The target is a host attachment protein from Thiohalocapsa.

Target sequence: MKTWLIVTDAARARLYALADRSSPLEELQDLVHPAARLKGEEIESDRPGRAFDSHGEQRHAMEPSTQPKHEEAMHFAHEIADLLREGLDAHRFDQLCVIAPPQFMGLLRETMDDAVRRTVKGELVKDLTRESTDRIAAEAWAML

Starting minibinder sequence: NPYADVLRMIRGRIERTRRKIAEYEARGGSEENEFMLRLYRRQLNFYRYWFRYFLRLYREEERRRRQ

In silico complex, binder last:
């Protein structure tokens, strides 16, 4: 039984092959989505409170990106779904574990075709993209 | 320049991806190695696309700042 693990949110996707419980995860892909990271910083300063509040203005100066967040997240979900289908077609895995936060899990379900969706053995609805490989391996093995 | 850090990050990831590709090319032909090469070439293309995208924005911002 060949198992793949995808740990992802809208900004990063970490794809691994699981060999056994005592072996390190084998990295297959590590995709950092640059547009989502830049937009994330702007969203955190969406309430750039100190300067904004003192002037009563809202989203003013520095409008560095015009692409919608949903569109960028959908593009990234498609990239991930294509990776998974390519691996499935090449017989590289029989089952899949998915770790993603709620909204991105939904996008993944929408973009994965039926063949890939049928391989999903377990889902964990959390954002673990910044966690160690030891932590994400433990979570993946708990799903099996 | 707000795009300098993201370009630096992408360049680093391109370089790491190229090293992985070279590693698998050196192993010679096997079905496993050819699949891994396809994956890392896909990753390289992903980062090349975004590098070109943000490089254009970086250059536009540099022109704006000189005025």
């Amino acid at each position: 039984m060949k198992t793949w693990l995808i740990v992802t949110d809208a900004a990063r996707a970490r794809l691994y092959a699981l060999a056994d419980r005592s072996s390190p995860l084998e990295e297959l892909q590590d995709l950092v989505h640059p547009a989502a990271r830049l937009k994330g910083e702007e969203i955190e300063s969406d309430r750039p409170g100190r300067a904004f509040d003192s002037h009563g203005e809202q989203r003013h100066a520095m409008e560095p990106s015009t692409q919608p967040k949903h569109e960028e997240a959908m593009h990234f979900a498609h990239e991930i779904a294509d990776l998974l289908r390519e691996g499935l077609d090449a017989h590289r895995f029989d089952q899949l574990c998915v770790i993603a936060p709620p909204q991105f899990m939904g996008l993944l379900r929408e973009t994965m075709d039926d063949a890939v969706r049928r391989t999903v053995k377990g889902e964990l609805v959390k954002d673990l993209t910044r966690e160690s490989t030891d932590r994400i391996a433990a979570e993946a093995w708990a799903m099996l | 320049n707000p795009y300098a850090d993201v370009l630096r990050m992408i360049r680093g990831r391109i370089e790491r991806t190229r090293r992985k590709i070279a590693e698998y090319e050196a192993r010679g032909g096997s079905e496993e190695n050819e699949f891994m090469l396809r994956l890392y070439r896909r990753q390289l293309n992903f980062y090349r696309y975004w590098f070109r995208y943000f490089l254009r924005l970086y250059r536009e911002e540099e022109r704006r700042r000189r005025q």

Every structure and outcome here is a computed prediction, not a laboratory measurement.

## Design 1

Problem: What is the expected binding outcome of R to E at position 42, W to I at 50 and F to Y at 54? The binder's R42 forms salt bridges with target E79, D82 and E86, while W50 and F54 rest against target P34 and A35.

Solution: Probably greatly diminished binding, so the starting design remains our template. No reliable bound structure emerges. Placing a negative charge among acidic residues is a likely cause, though the mutations cannot be separated.

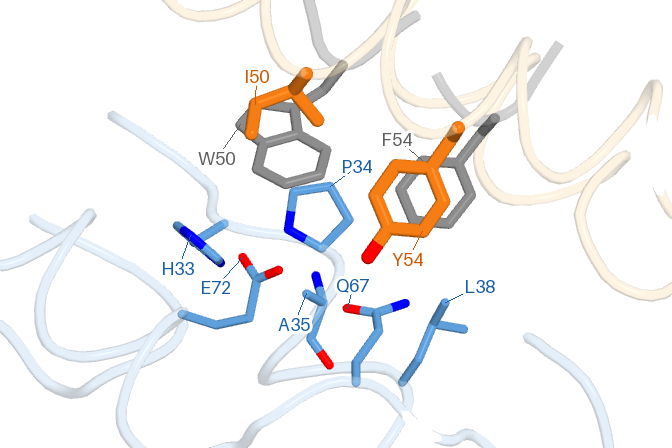
F54Y and W50I near target P34, A35 and L38, with old side chains gray, new ones orange and target residues blue. The close-ups each come from a single predicted structure, whose polar contacts are dashed; some don't hold up in repeat predictions, and the text doesn't count them.

## Design 2

Problem: Should R to V at position 13 and R to I at 42 bind worse than the template? R13 pairs with target D30, and R42 with the acidic patch around E79.

Solution: Yes, far worse, by prediction. V13 makes no lasting contact, and I42 only packs against target L83 and E86. Hydrophobic side chains apparently cannot replace the lost charge pairing.

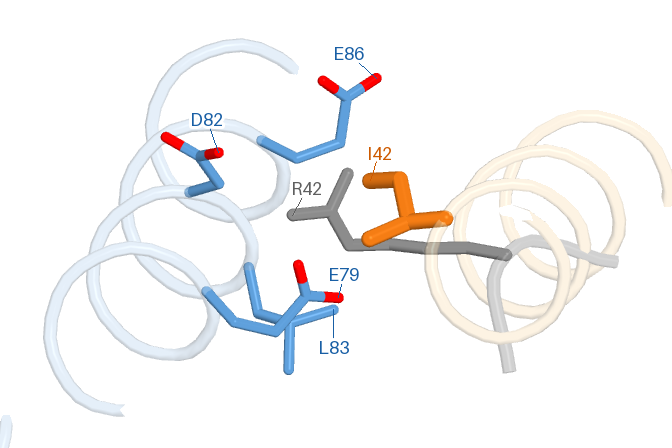
R42I beside target E79, D82, L83 and E86.

## Design 3

Problem: Do R to Y at position 42, Q to K at 43 and R to V at 64 cost us binding? R42 meets the acidic patch, Q43 hydrogen bonds to target D30's backbone, and R64 has no stable contact.

Solution: Yes, predicted binding falls. K43 keeps the backbone bond and V64 stays clear. Y42 hydrogen bonds to target E79 but cannot form salt bridges, which may explain the loss.

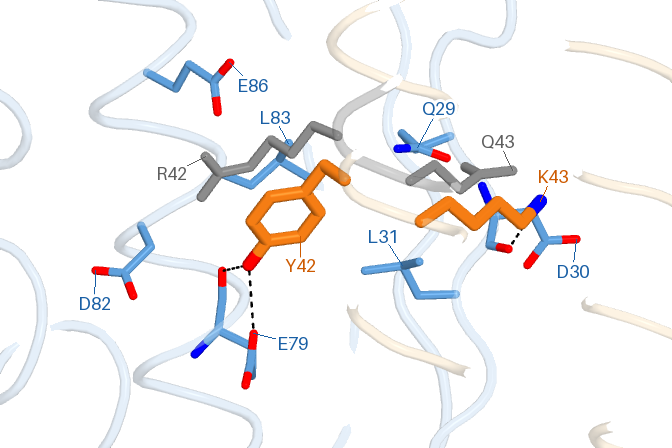
R42Y and Q43K with target D30, L31, E79 and E86.

## Design 4

Problem: What should we expect from M to Q at position 36 and W to Y at 50? M36 touches target L28, and W50 lies against H33, P34 and A35.

Solution: Probably improved binding, and this becomes the template. Q36 adds a hydrogen bond to the backbone of target L28, while Y50 keeps a ring against H33 and P34. Satisfying a strand's backbone may help, but either mutation could be responsible.

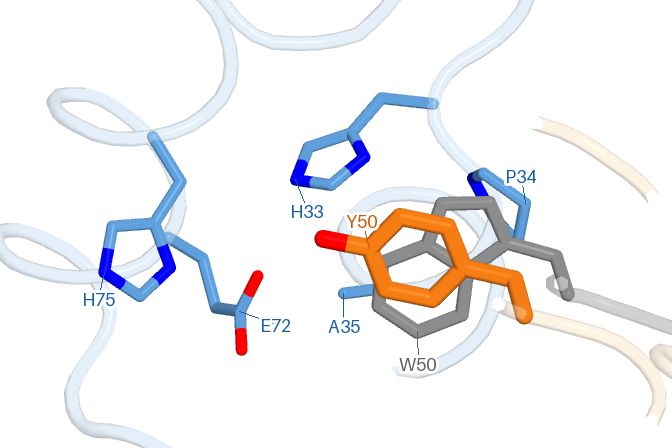
W50Y near target H33, P34, A35 and H75.

## Design 5

Problem: Would E to M at position 31, L to I at 39 and F to Y at 54 weaken binding? E31 grazes target R92, L39 contacts Q29 and L83, and F54 covers P34, A35 and L38.

Solution: No, it should bind about the same, and the template stays. M31 remains peripheral, I39 packs similarly without the backbone bond to target Q29, and Y54 still covers P34 and L38. These sites seem to tolerate modest changes.

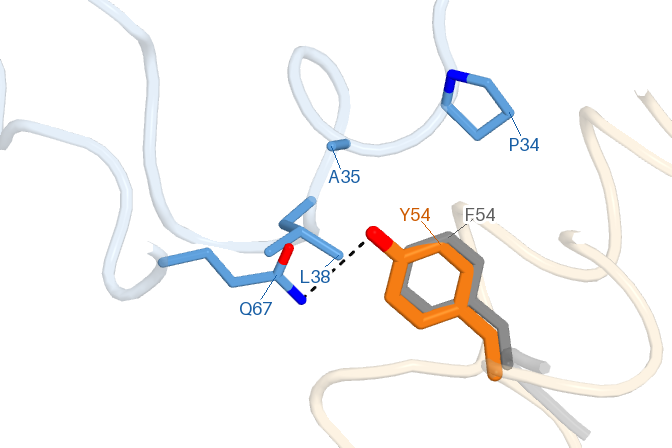
F54Y against target P34, A35 and L38.

## Design 6

Problem: Is there a cost to P to A at position 2, F to Y at 35 and E to I at 60? P2 and E60 have little or no contact, while F35 nestles among target W4, E86, G87, A90 and R92.

Solution: No predicted cost or gain, so we keep the template. A2 and I60 stay peripheral. Y35 touches less of the target but retains W4 and R92, suggesting that an aromatic ring is enough.

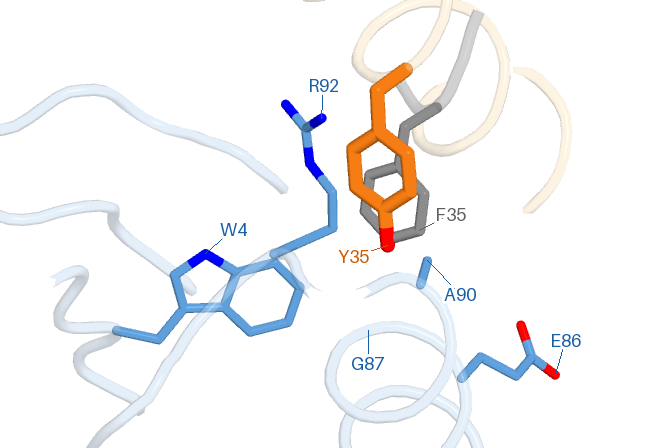
F35Y among target W4, G87, A90 and R92.

## Design 7

Problem: What is the likely outcome of L to F at position 39 and F to L at 46? L39 contacts target Q29 and L83, and F46 sits among L31, P34, F76 and E79.

Solution: Probably unchanged binding, and the template stays. The binder shifts, with F39 against target L83 and E86 and L46 against R47 and P48. Because the arrangement differs, this says little about leucine in the original site.

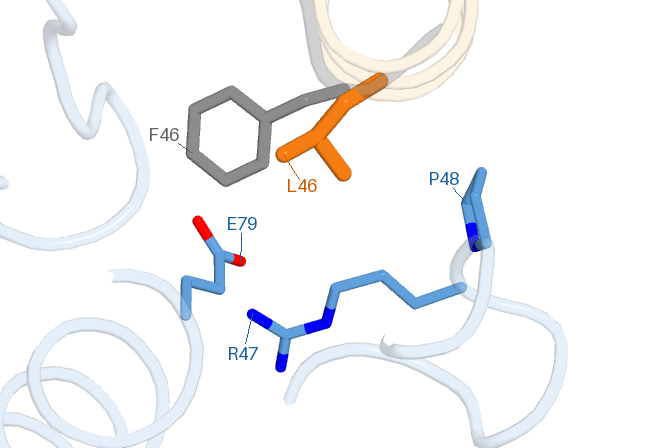
F46L with target R47, P48 and E79, the old binder overlaid on the new pose.

## Design 8

Problem: Should Y to R at position 3 and L to M at 57 bind worse? Y3 leans on target L38 and P64, while L57 only brushes P64 and S65.

Solution: No, predicted binding is similar, and neither mutation is kept. R3 hydrogen bonds to the backbone of target E42, and M57 touches D46. These edge positions seem able to swap partners.

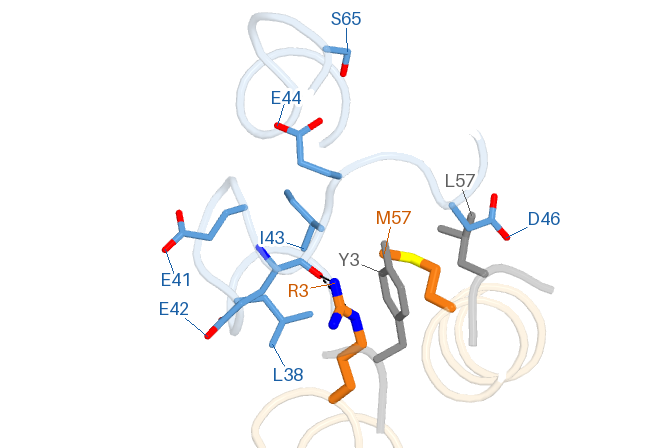
Y3R and L57M near target L38, E42 and D46.

## Design 9

Problem: Do R to M at position 13, L to H at 39 and Y to D at 47 cost anything? R13, L39 and Y47 hydrogen bond along the target strand at D30, Q29 and V32, respectively.

Solution: Yes, the predicted loss is large, and no convincing complex forms. Disturbing the whole strand contact at once may be too much, especially with an aspartate where a ring met hydrophobic target L31 and P34.

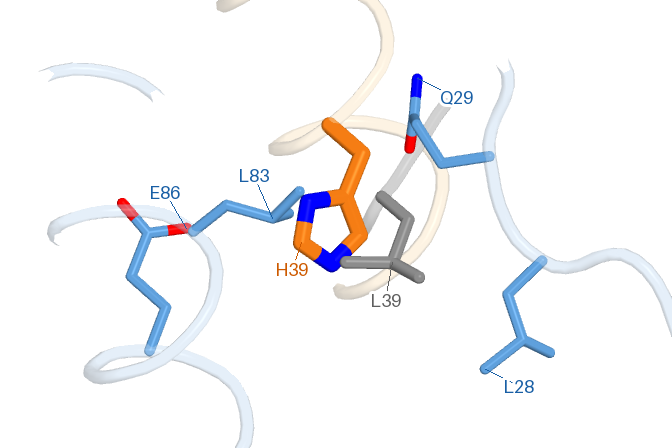
L39H near target L28, Q29 and L83.

## Design 10

Problem: What do we expect from V to D at position 6, M to I at 9 and E to S at 31? V6 touches target P34, M9 spans V32, P34 and R37, and E31 skims R92.

Solution: Probably unchanged binding, leaving the template in place. D6 forms a salt bridge with target R37, I9 loses contact and S31 stays marginal. The new charge pair may offset the lost packing.

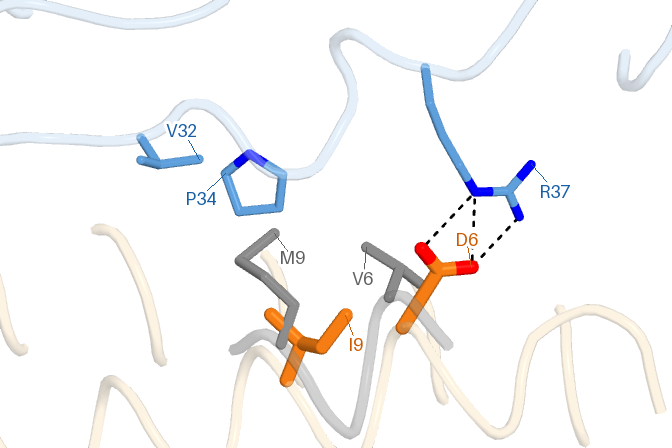
V6D and M9I beside target V32, P34 and R37.

## Design 11

Problem: Would I to V at position 10 and Y to F at 50 bind worse? Both original residues pack against target P34, and Y50 also meets H33.

Solution: Yes, it should bind worse. V10 and F50 keep the same partners, so the contacts do not explain the drop. One possibility is that position 50, near target E72 and H75, prefers a side chain able to hydrogen bond.

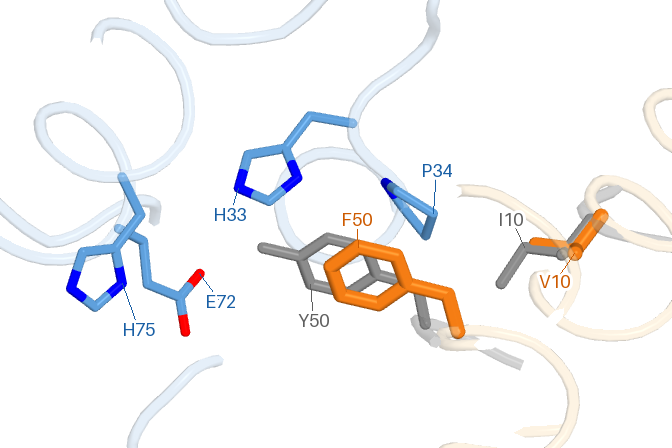
Y50F and I10V with target H33, P34, E72 and H75.

## Design 12

Problem: Do R to K at position 38 and F to H at 54 cost us binding? R38 pairs with target E86, and F54 covers P34, A35 and L38.

Solution: Yes, binding is predicted to weaken. K38 hardly reaches target E86, and H54 keeps only P34. Lysine's shorter reach and histidine's polarity could each contribute.

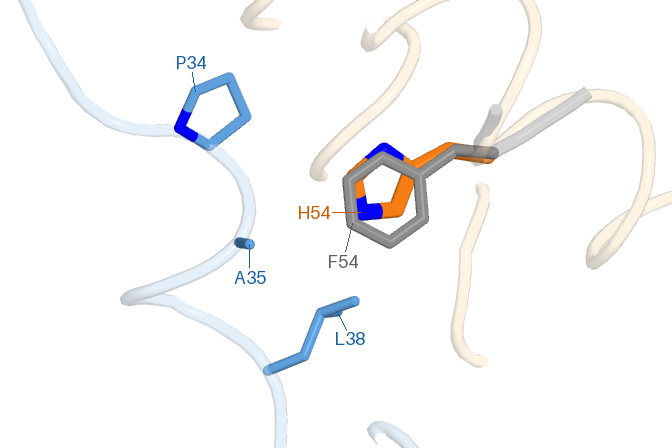
F54H beside target P34, A35 and L38.

## Design 13

Problem: What is the expected outcome of F to W at position 46 and Y to W at 50? F46 packs among target L31, P34, F76 and E79, and Y50 against H33 and P34.

Solution: Probably unchanged binding, so the template stands. W46 hydrogen bonds to target V32's backbone, and W50 extends to A35 and H75. There seems to be room for larger rings, without an evident benefit.

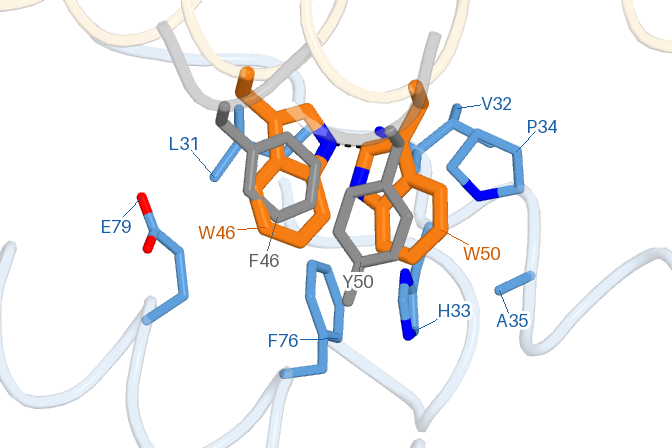
F46W and Y50W around target V32, H33, P34 and F76.

## Design 14

Problem: Should Y to Q at position 50 and F to L at 54 bind worse? Both rings rest on the target surface around P34.

Solution: No, about the same by prediction, and the template is retained. Q50 touches target P34 and hydrogen bonds to A35's backbone, while L54 packs against both. Polar bonding at 50 and hydrophobic bulk at 54 can apparently stand in for rings.

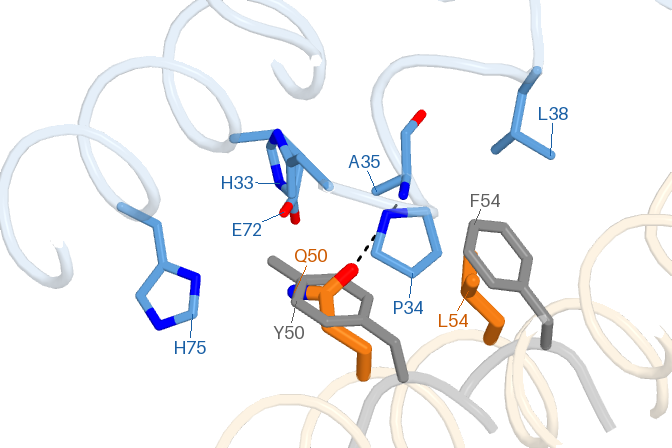
Y50Q and F54L near target P34, A35 and L38.

## Design 15

Problem: Is there a price for F to E at position 35, Q to F at 36 and Y to D at 40? F35 occupies the patch by target W4, Q36 bonds to L28's backbone, and Y40 grazes L28 and Q29.

Solution: Yes, predicted binding drops, and the binder shifts. E35 pairs with target R92 but leaves W4, F36 packs without the backbone bond, and D40 stays marginal. Binder R38 also loses its bridge to target E86. The new salt bridge seems unable to cover these losses.

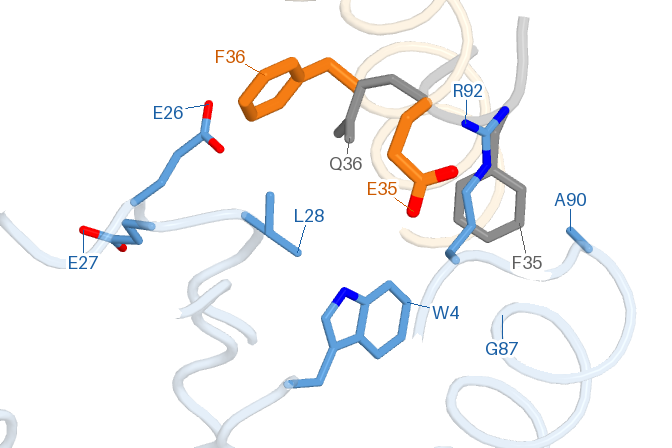
F35E and Q36F near target W4, L28 and R92.

## Design 16

Problem: What should we expect from M to F at position 9, I to T at 10 and Q to E at 43? M9 spans target V32, P34 and R37, I10 touches P34, and Q43 contacts Q29 and L31.

Solution: Probably improved binding, making this the new template. F9 packs on target V32 and R37, while T10 and E43 keep their predecessors' partners. Binder Y50 now reaches target E72 and hydrogen bonds to H75. A subtly better fit is plausible, but no single mutation can be credited.

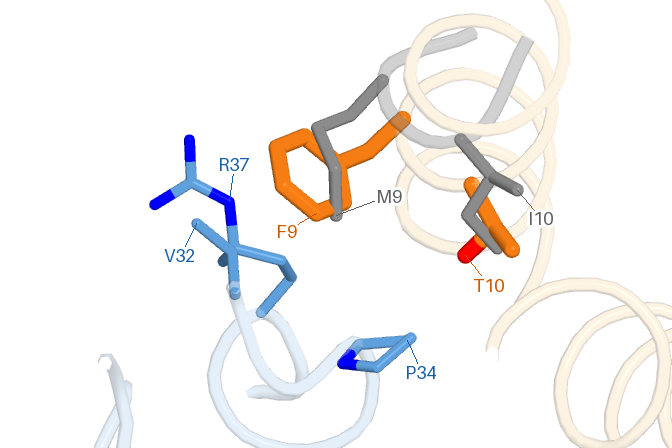
M9F and I10T against target V32, P34 and R37.

## Design 17

Problem: Would F to Q at position 35 and R to Y at 42 bind worse? F35 packs by target W4, and R42 forms salt bridges with E79 and E86.

Solution: Yes, it should bind far worse. Q35 hydrogen bonds to target A90's backbone and Y42 to E79, but the W4 packing and the salt bridges vanish. Neutral hydrogen bonds seem a poor exchange.

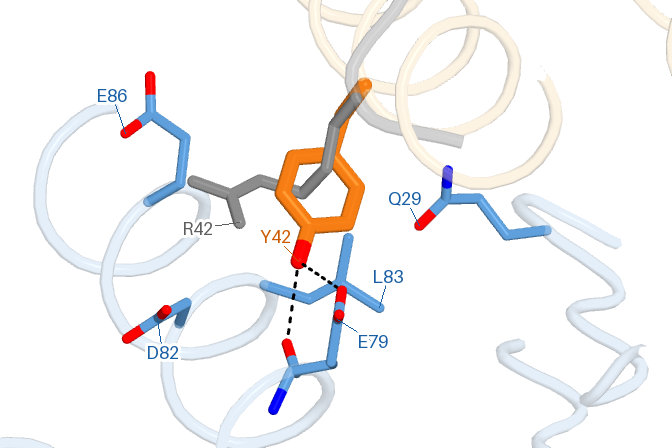
R42Y beside target E79, D82, L83 and E86.

## Design 18

Problem: Do E to K at position 31, E to D at 43 and Y to F at 47 cost anything? E31 brushes target R92, E43 hydrogen bonds to Q29, and Y47 to V32's backbone.

Solution: Yes, predicted binding declines. K31 stays marginal, the shorter D43 scarcely reaches target Q29, and F47 packs without a hydroxyl to bond with. Losing these links to the strand is the likely reason.

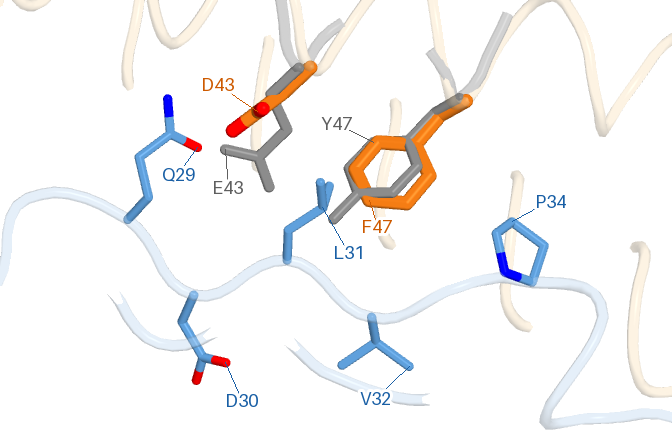
Y47F and E43D along target Q29, L31, V32 and P34.

## What the target wants

Design 16 is the best overall, predicted to bind far better than the start, with a confidently modelled interface. It carries M9F, I10T, M36Q, Q43E and W50Y.

Final sequence: NPYADVLRFTRGRIERTRRKIAEYEARGGSEENEFQLRLYRRELNFYRYYFRYFLRLYREEERRRRQ

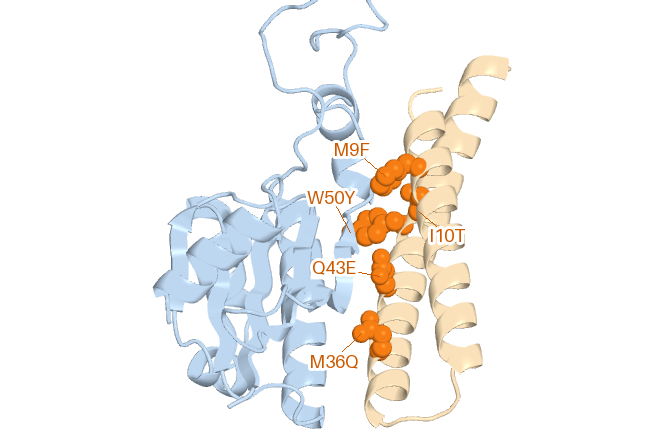
The final complex, with the target pale blue, the binder pale orange and side chains changed from the start as orange spheres.

The predictions favor a binder whose second helix carries most of the interface. R42 and R38 meet the target's acidic helix around E79 and E86, and an aromatic ring at 35 covers the patch by W4. Binder R13, Q36, E43 and Y47 supply hydrogen bonds along the target strand from L28 to V32.

Around target P34, the predictions favor an aromatic at 46, a side chain able to hydrogen bond at 50 and hydrophobic bulk at 54, supported by F9 and T10 from the first helix. Binder positions 2, 3, 31, 57 and 60 appear permissive.

They argue against replacing R42, putting a polar residue at 35, shortening the side chains at 38 or 43, or removing the hydroxyl at 47. Since mutations always came in groups, each preference is an inference.